# A helical minibinder on the head-to-tail adaptor of Cheoctovirus

The binder covered a largely hydrophobic surface of strands and loops in the C-terminal part of the target, the Cheoctovirus head-to-tail adaptor. It was 76 residues long and laid two helices across this patch.

Target sequence: MSDVVERAKADMELWGRTPCVEIEVLTGMTAAEDAYRRAPETVAELVAEVERLRAEKLGLEISESNLLVELRNEVERLRPRVIETVEQLDALPEGSIVEAVIGVPEVKWDGCWYAMTADAFEPDLPAHVLYIPEVGK

Starting binder sequence: SAAQAALLLRLVELFTEGMREGHEFNARLVAVDDNGGLSDEEKERRKNRIRAEMRVYADDWSRQVREAAAALMALQ

Here is the predicted structure of the unmutated complex.
Amino acid sequence: MSDVVERAKADMELWGRTPCVEIEVLTGMTAAEDAYRRAPETVAELVAEVERLRAEKLGLEISESNLLVELRNEVERLRPRVIETVEQLDALPEGSIVEAVIGVPEVKWDGCWYAMTADAFEPDLPAHVLYIPEVGK
Amino acid sequence: SAAQAALLLRLVELFTEGMREGHEFNARLVAVDDNGGLSDEEKERRKNRIRAEMRVYADDWSRQVREAAAALMALQ
């Protein structure tokens, strides 16, 4: 926090104390009169500080928004996928591994699904995704 | 990465071994059915013992696949 706010508070405190007439006569200029003379500068400094803080807040909000998008993408990447339809099952890339709720893990190979014990057969649905190969890498 | 390659190789080995063991279990079931010296009741008892062995193997195999697949996903 810059000290412009503290200076504004100090000036306001002088305003609240009512100028002492005896001090005013001796100095030729009172503390209250000096605060009045500085008021335009103090207001300008407060405006500049508010504008700086608004810019900083906006930058933090943009950074927060970007981080939330990145976290949402990470959660979606890590969330266990449940395959509920044959269309979803067929859309999985080669080498994907799923496990039916009642069943064993199966791998997609050459357009078919294989488990430990048999000829190709489709897993029962729903099935949990255990592994999806990285596309294009 | 070397870790990803090792896990992919482990998954290949797990599925390869699982398919081989699965064929062996199926061959045992077929052999029981083809045994003309067994009553239907004795065939079913023998097949049920084989199925019990299959379930034990399948549970352990499935655990190993889940663990390797999860480790591989975490590296991606």
């Amino acid at each position: 926090m810059s000290d412009v706010v503290e200076r504004a508070k100090a000036d306001m405190e002088l305003w609240g104390r009512t100028p002492c007439v005896e001090i005013e006569v001796l100095t030729g200029m009172t503390a209250a009169e000096d605060a009045y003379r500085r008021a335009p500068e103090t207001v300008a400094e407060l405006v500049a500080e508010v504008e700086r803080l608004r810019a900083e807040k906006l930058g933090l909000e943009i950074s927060e928004s970007n981080l939330l998008v990145e976290l949402r993408n990470e959660v979606e990447r890590l969330r266990p996928r449940v395959i509920e339809t044959v269309e979803q099952l067929d859309a999985l890339p080669e080498g994907s591994i799923v496990e039916a709720v009642i069943g064993v893990p199966e791998v997609k190979w050459d357009g078919c699904w294989y488990a430990m014990t048999a000829d190709a057969f489709e897993p029962d649905l729903p099935a949990h995704v255990l592994y999806i190969p990285e596309v294009g890498k | 990465s070397a870790a990803q390659a090792a896990l992919l190789l482990r998954l290949v080995e797990l599925f390869t071994e699982g398919m081989r063991e699965g064929h062996e279990f199926n061959a045992r079931l077929v052999a029981v059915d083809d045994n003309g010296g067994l009553s239907d009741e004795e065939k079913e008892r023998r097949k049920n013992r084989i199925r019990a062995e299959m379930r034990v193997y399948a549970d352990d195999w499935s655990r190993q696949v889940r663990e390797a697949a999860a480790a591989l996903m975490a590296l991606q």

Every structure and binding effect described here came from computation, not experiment. Each mutant was compared with its parent, the best design up to that point.

## The first helix

Glutamate in place of the binder's Gly18 gave a large predicted loss. The glycine had only grazed the target's Met116, and the mutant could not be placed on the target with confidence. There was probably little room here for a long, charged side chain.

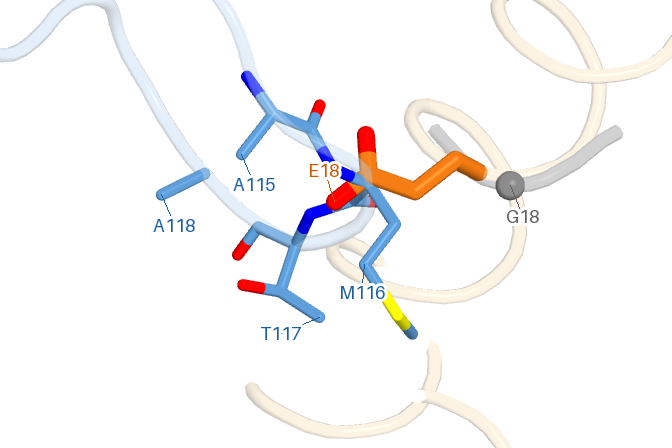
Glutamate in place of Gly18, laid onto the parent's pose near target Met116 and Thr117, with the old residue gray, the new orange and the target blue. Only one of the repeated predictions is pictured each time, with dashes for its possible hydrogen bonds; the discussion ignores those that don't recur across predictions.

Arginine in place of Val12 was predicted to be helpful, and this mutant became the parent. Neither residue made lasting contact with the target, so the contacts did not explain the gain.

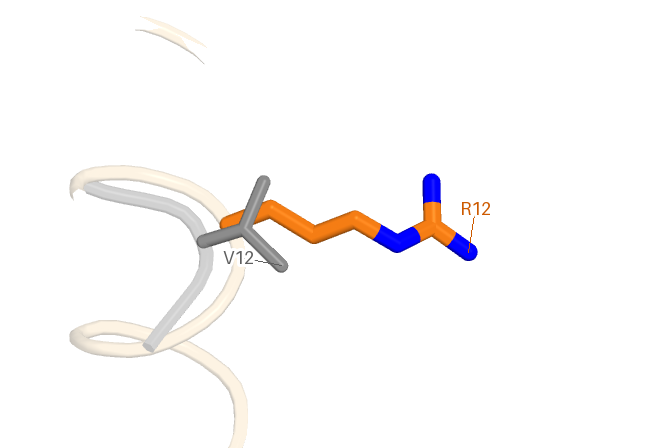
Arginine in place of Val12, with no target residue close enough to draw.

## Along the hydrophobic strands

With glycine in place of Ala69, in the second helix, the predicted effect was negative. Alanine had rested against the target's Leu130, whereas glycine only brushed Leu130 and Tyr131. Removing the methyl group likely loosened the fit, and glycine also tends to destabilize helices.

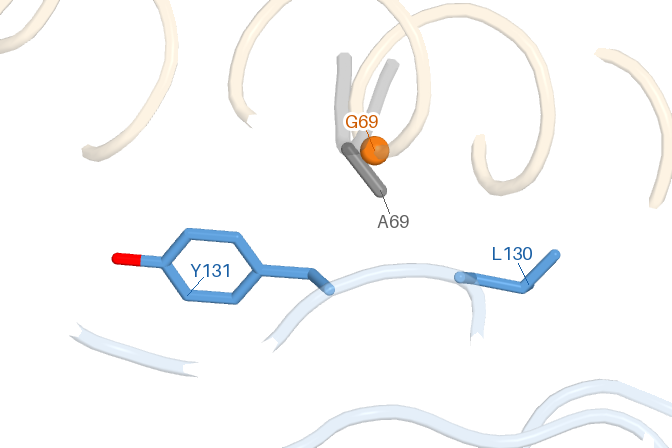
Glycine in place of Ala69, beside target Leu130 and Tyr131.

Leucine in place of Phe15, phenylalanine in place of Met19 and glycine in place of Ala69 were together predicted to be very harmful. No reliable complex emerged. Phe15 had covered the target's Ile97, Pro105, Glu106 and Val107, and Met19 had lain against Trp109 and Tyr114. Glycine alone had cost less, suggesting that one or both first-helix substitutions added to the damage.

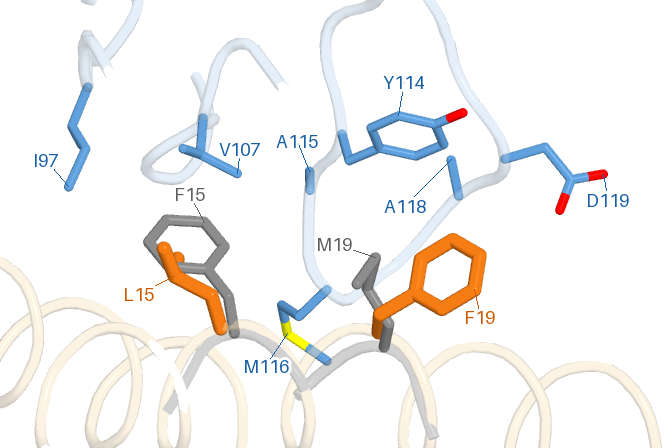
Leucine in place of Phe15 and phenylalanine in place of Met19, laid onto the parent's pose near target Ile97, Val107 and Tyr114.

Tyrosine in place of Arg66 brought a predicted loss. Arginine had touched the target's Leu130 and formed a salt bridge with Glu99. Tyrosine kept only the Leu130 contact, which pointed to the positive charge as the useful feature.

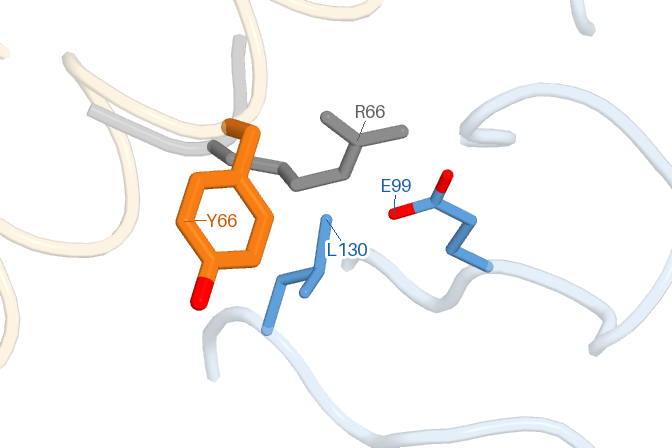
Tyrosine in place of Arg66, with target Glu99 and Leu130.

The predicted effect of tyrosine in place of Leu8, arginine in place of Leu72 and isoleucine in place of Met73 was strongly negative. All three original side chains had gathered around the target's Tyr131, and the mutant had no dependable binding position. Disrupting this nonpolar cluster was a plausible cause, though no single substitution could be blamed.

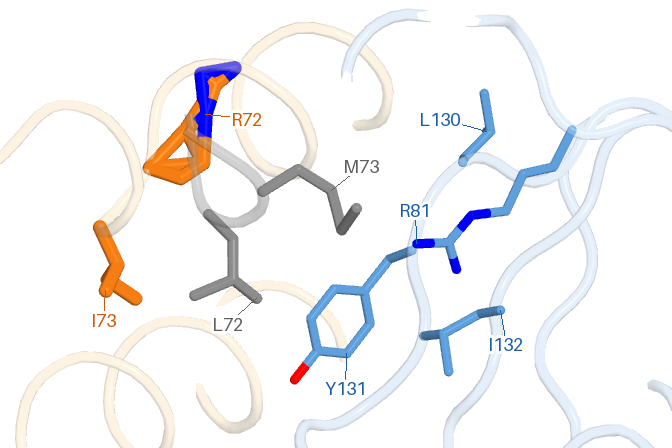
Arginine in place of Leu72 and isoleucine in place of Met73, laid onto the parent's pose near target Arg81, Leu130, Tyr131 and Ile132.

Isoleucine in place of Met19, combined with methionine in place of Val65, produced a large predicted loss. The contacts of Met19 with the target's Trp109 and Tyr114, and of Val65 with Pro105, gave way to an uncertain complex. Both substitutions stayed hydrophobic, so shape may have mattered: one put a branch next to the backbone, and the other lengthened a compact side chain.

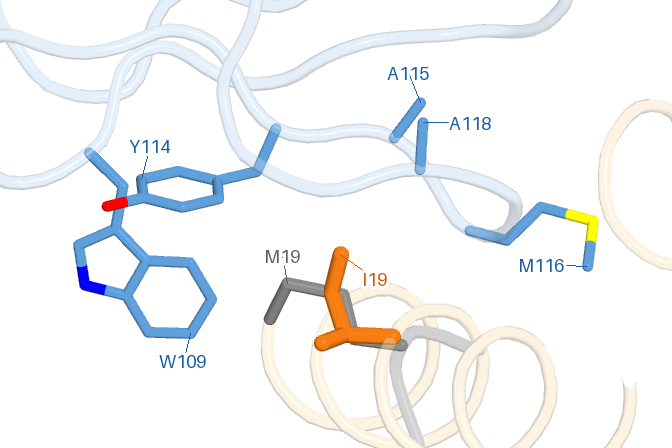
Isoleucine in place of Met19, laid onto the parent's pose near target Trp109 and Tyr114.

## The Met116 loop and the rim of the interface

Lysine in place of Leu8, aspartate in place of Asn26 and arginine in place of Tyr57 yielded a predicted gain, and all three were carried forward. Lys8 only skimmed the target's Tyr131 and Lys137, and Arg57 had less contact with Met116 than tyrosine had. However, Asp26 now reached the target's Ala118, while the binder's Phe15 picked up Trp109 and its Glu21 picked up Met116. The first helix seemed better seated, though this mutant could not show which substitution was responsible.

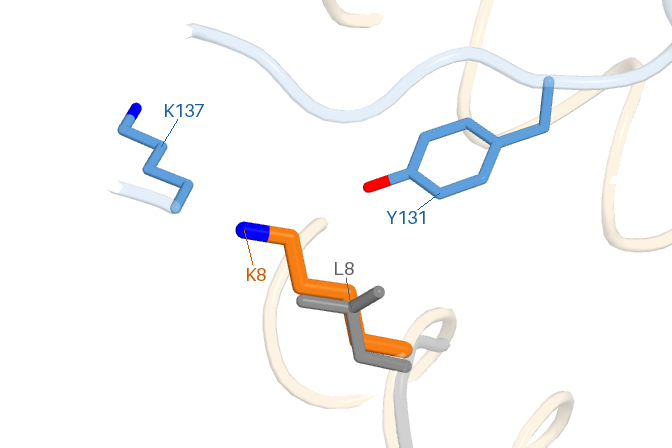
Lysine in place of Leu8, near target Tyr131 and Lys137.

Glutamine in place of Trp61 was predicted to be very harmful. The indole had spanned the target's Pro105, Ala115 and Met116, but glutamine reached only Met116. Other binder residues found Met116, including Met19 through a backbone hydrogen bond, while Glu21 and Asp26 lost their contacts. The rearrangement apparently could not replace a broad aromatic surface.

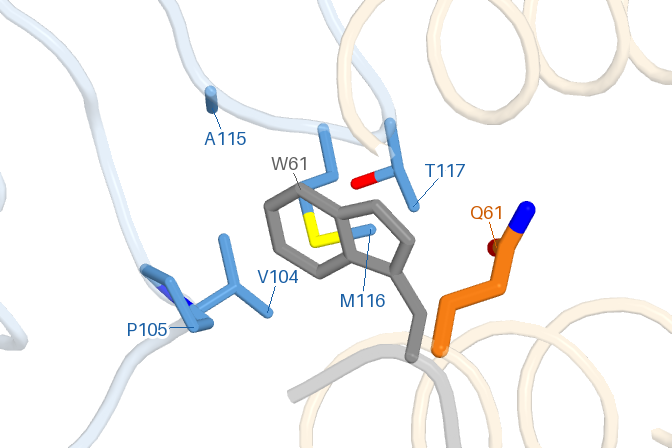
Glutamine in place of Trp61, with target Pro105, Ala115 and Met116.

Leucine in place of Lys8, a return to the starting residue, caused a large predicted loss. Leucine regained its contact with the target's Tyr131, but the binder's Phe15 and Met19 both lost Trp109. Lysine therefore mattered in this parent, perhaps because a looser contact here let the helix settle against Trp109 farther along.

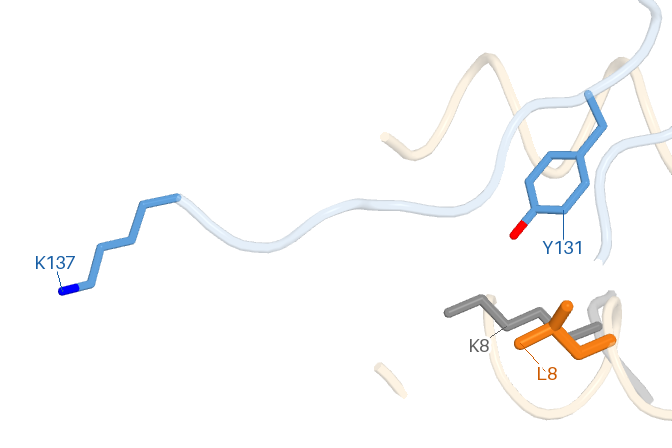
Leucine in place of Lys8, near target Tyr131 and Lys137.

For aspartate in place of Asn35 together with glutamine in place of Ala58, the predicted effect was positive, and both entered the parent. Position 35, in the binder's loop, had no stable target contact either way. Ala58 had by then only grazed the target's Met116, whereas glutamine lay against it and hydrogen-bonded to its backbone. That made Gln58 the likelier contributor, although it was never tried alone.

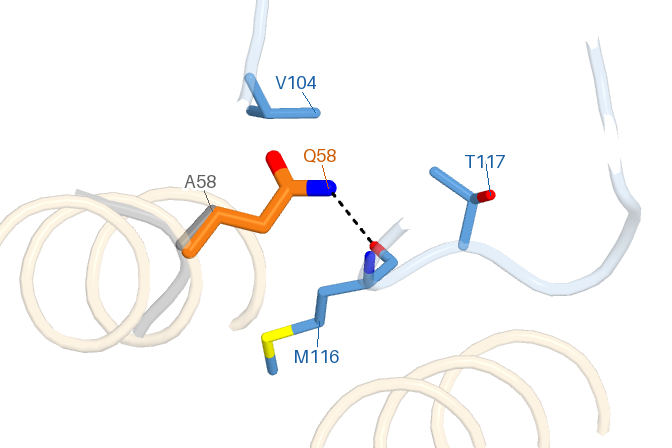
Glutamine in place of Ala58, with target Val104, Met116 and Thr117.

Glutamine in place of Glu21 was predicted to be harmless, but offered no advantage and was not kept. Both side chains leaned on the target's Met116, suggesting that this contact did not depend on charge.

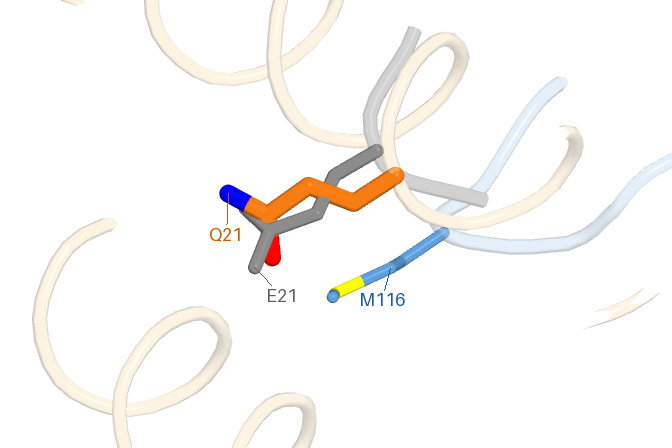
Glutamine in place of Glu21, beside target Met116.

Leucine in place of Ala6, arginine in place of Met19 and glutamate in place of Ser62 added up to a large predicted loss. Position 6 stayed clear of the target. Arg19 still met the target's Trp109 and Tyr114, Glu62 touched Val104 as well as Pro105, and the binder's Arg66 also reached Pro105. Meanwhile Phe15 lost Pro105 and Asp26 lost Ala118. Placing charges against nonpolar surfaces may have been costly, but the individual effects were not separated.

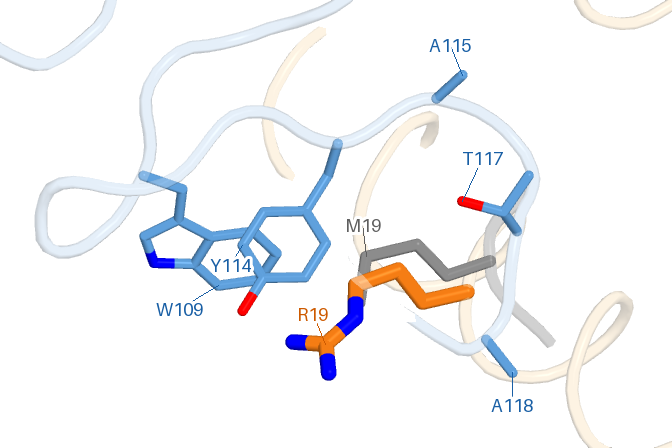
Arginine in place of Met19, with target Trp109, Tyr114 and Ala118.

## The binder's periphery and the Pro105 patch

With glutamate in place of Ala5, the predicted effect was neutral, and the parent was retained. Neither side chain engaged the target, so the new charge probably just faced solvent.

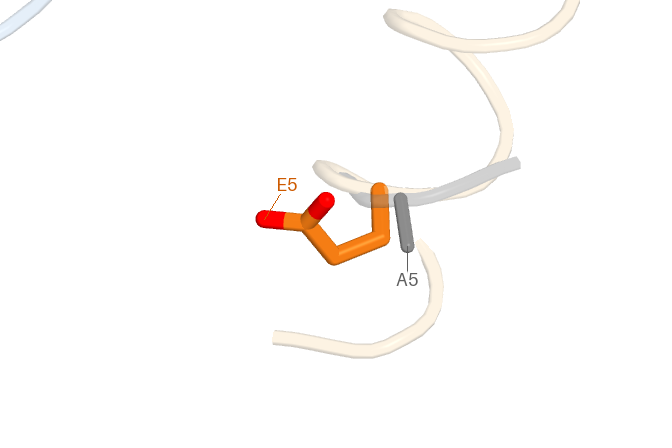
Glutamate in place of Ala5, with no target residue close enough to draw.

Aspartate in place of Asn48 was predicted to be harmless and was not adopted. This second-helix position had no consistent target contact with either the amide or the acid.

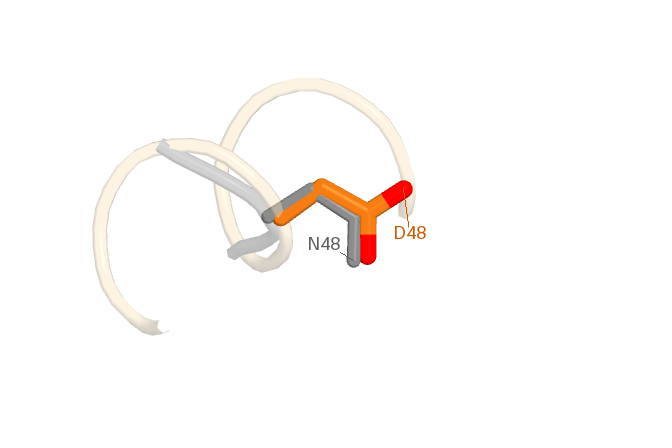
Aspartate in place of Asn48, with no target residue close enough to draw.

Methionine in place of Trp61 had a strongly negative predicted effect. Like glutamine, it kept the target's Met116 but gave up Pro105 and Ala115. The binder's Phe15 and Val65 gained Met116 and its Arg66 gained Leu130, while Glu21 and Gln58 lost Met116, hydrogen bond included. Since polar and nonpolar replacements fared alike, the size and flatness of the indole seemed to be what counted.

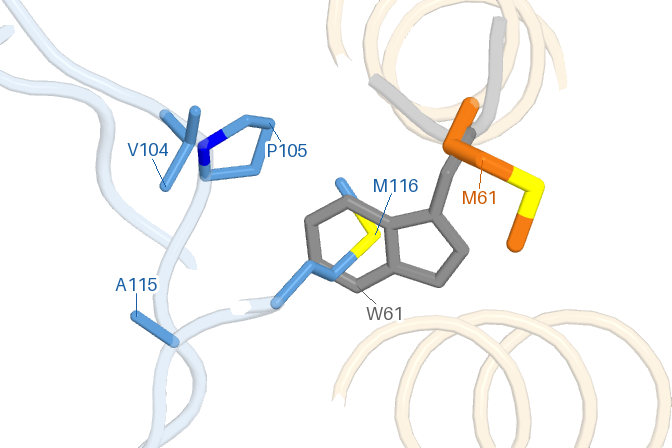
Methionine in place of Trp61, with target Pro105, Ala115 and Met116.

## What the target wants from a binder

The best design carried Lys8, Arg12, Asp26, Asp35, Arg57 and Gln58. It showed a large predicted gain over the start, with a confidently modelled interface.

Final binder sequence: SAAQAALKLRLRELFTEGMREGHEFDARLVAVDDDGGLSDEEKERRKNRIRAEMRVRQDDWSRQVREAAAALMALQ

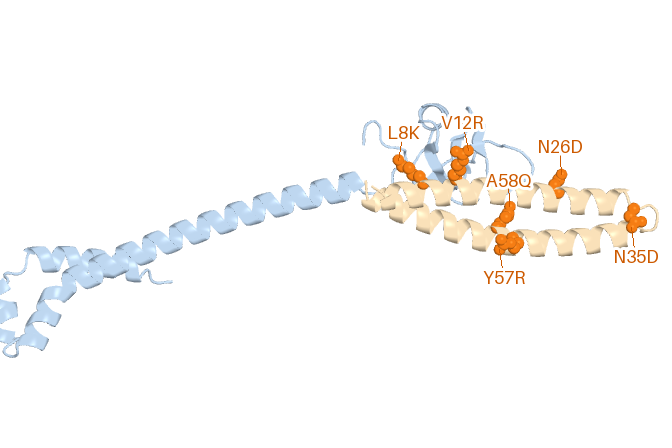
The final complex, with the target pale blue, the binder pale orange and side chains that differ from the start as orange spheres.

The predictions favored a hydrophobic center, with the binder's Trp61 across the target's Pro105, Ala115 and Met116, Phe15 over Ile97 and Val107, and Met19 against Trp109 and Tyr114. The compact Ser62 and Val65 flanked the target's Pro105, Ala69 fitted against Leu130, and Leu72 and Met73 covered Tyr131. Of these, only Trp61 and Ala69 were tested individually.

Around that center, they favored a positive charge at binder position 66 for the target's Glu99, and polar side chains able to bond to its backbone: Gln58 to Met116, His23 to Ala118 and Gln76 to Ile132. They also preferred arginine to valine at position 12 and, in the improved background, lysine to leucine at position 8.

They argued against glutamate at binder position 18, glycine at 69, a smaller side chain at 61 and removal of the charge at 66. Every mutant that replaced Met19 was also predicted to be very harmful, though always alongside other substitutions. Positions 5, 21 and 48 tolerated the changes of charge that were tried.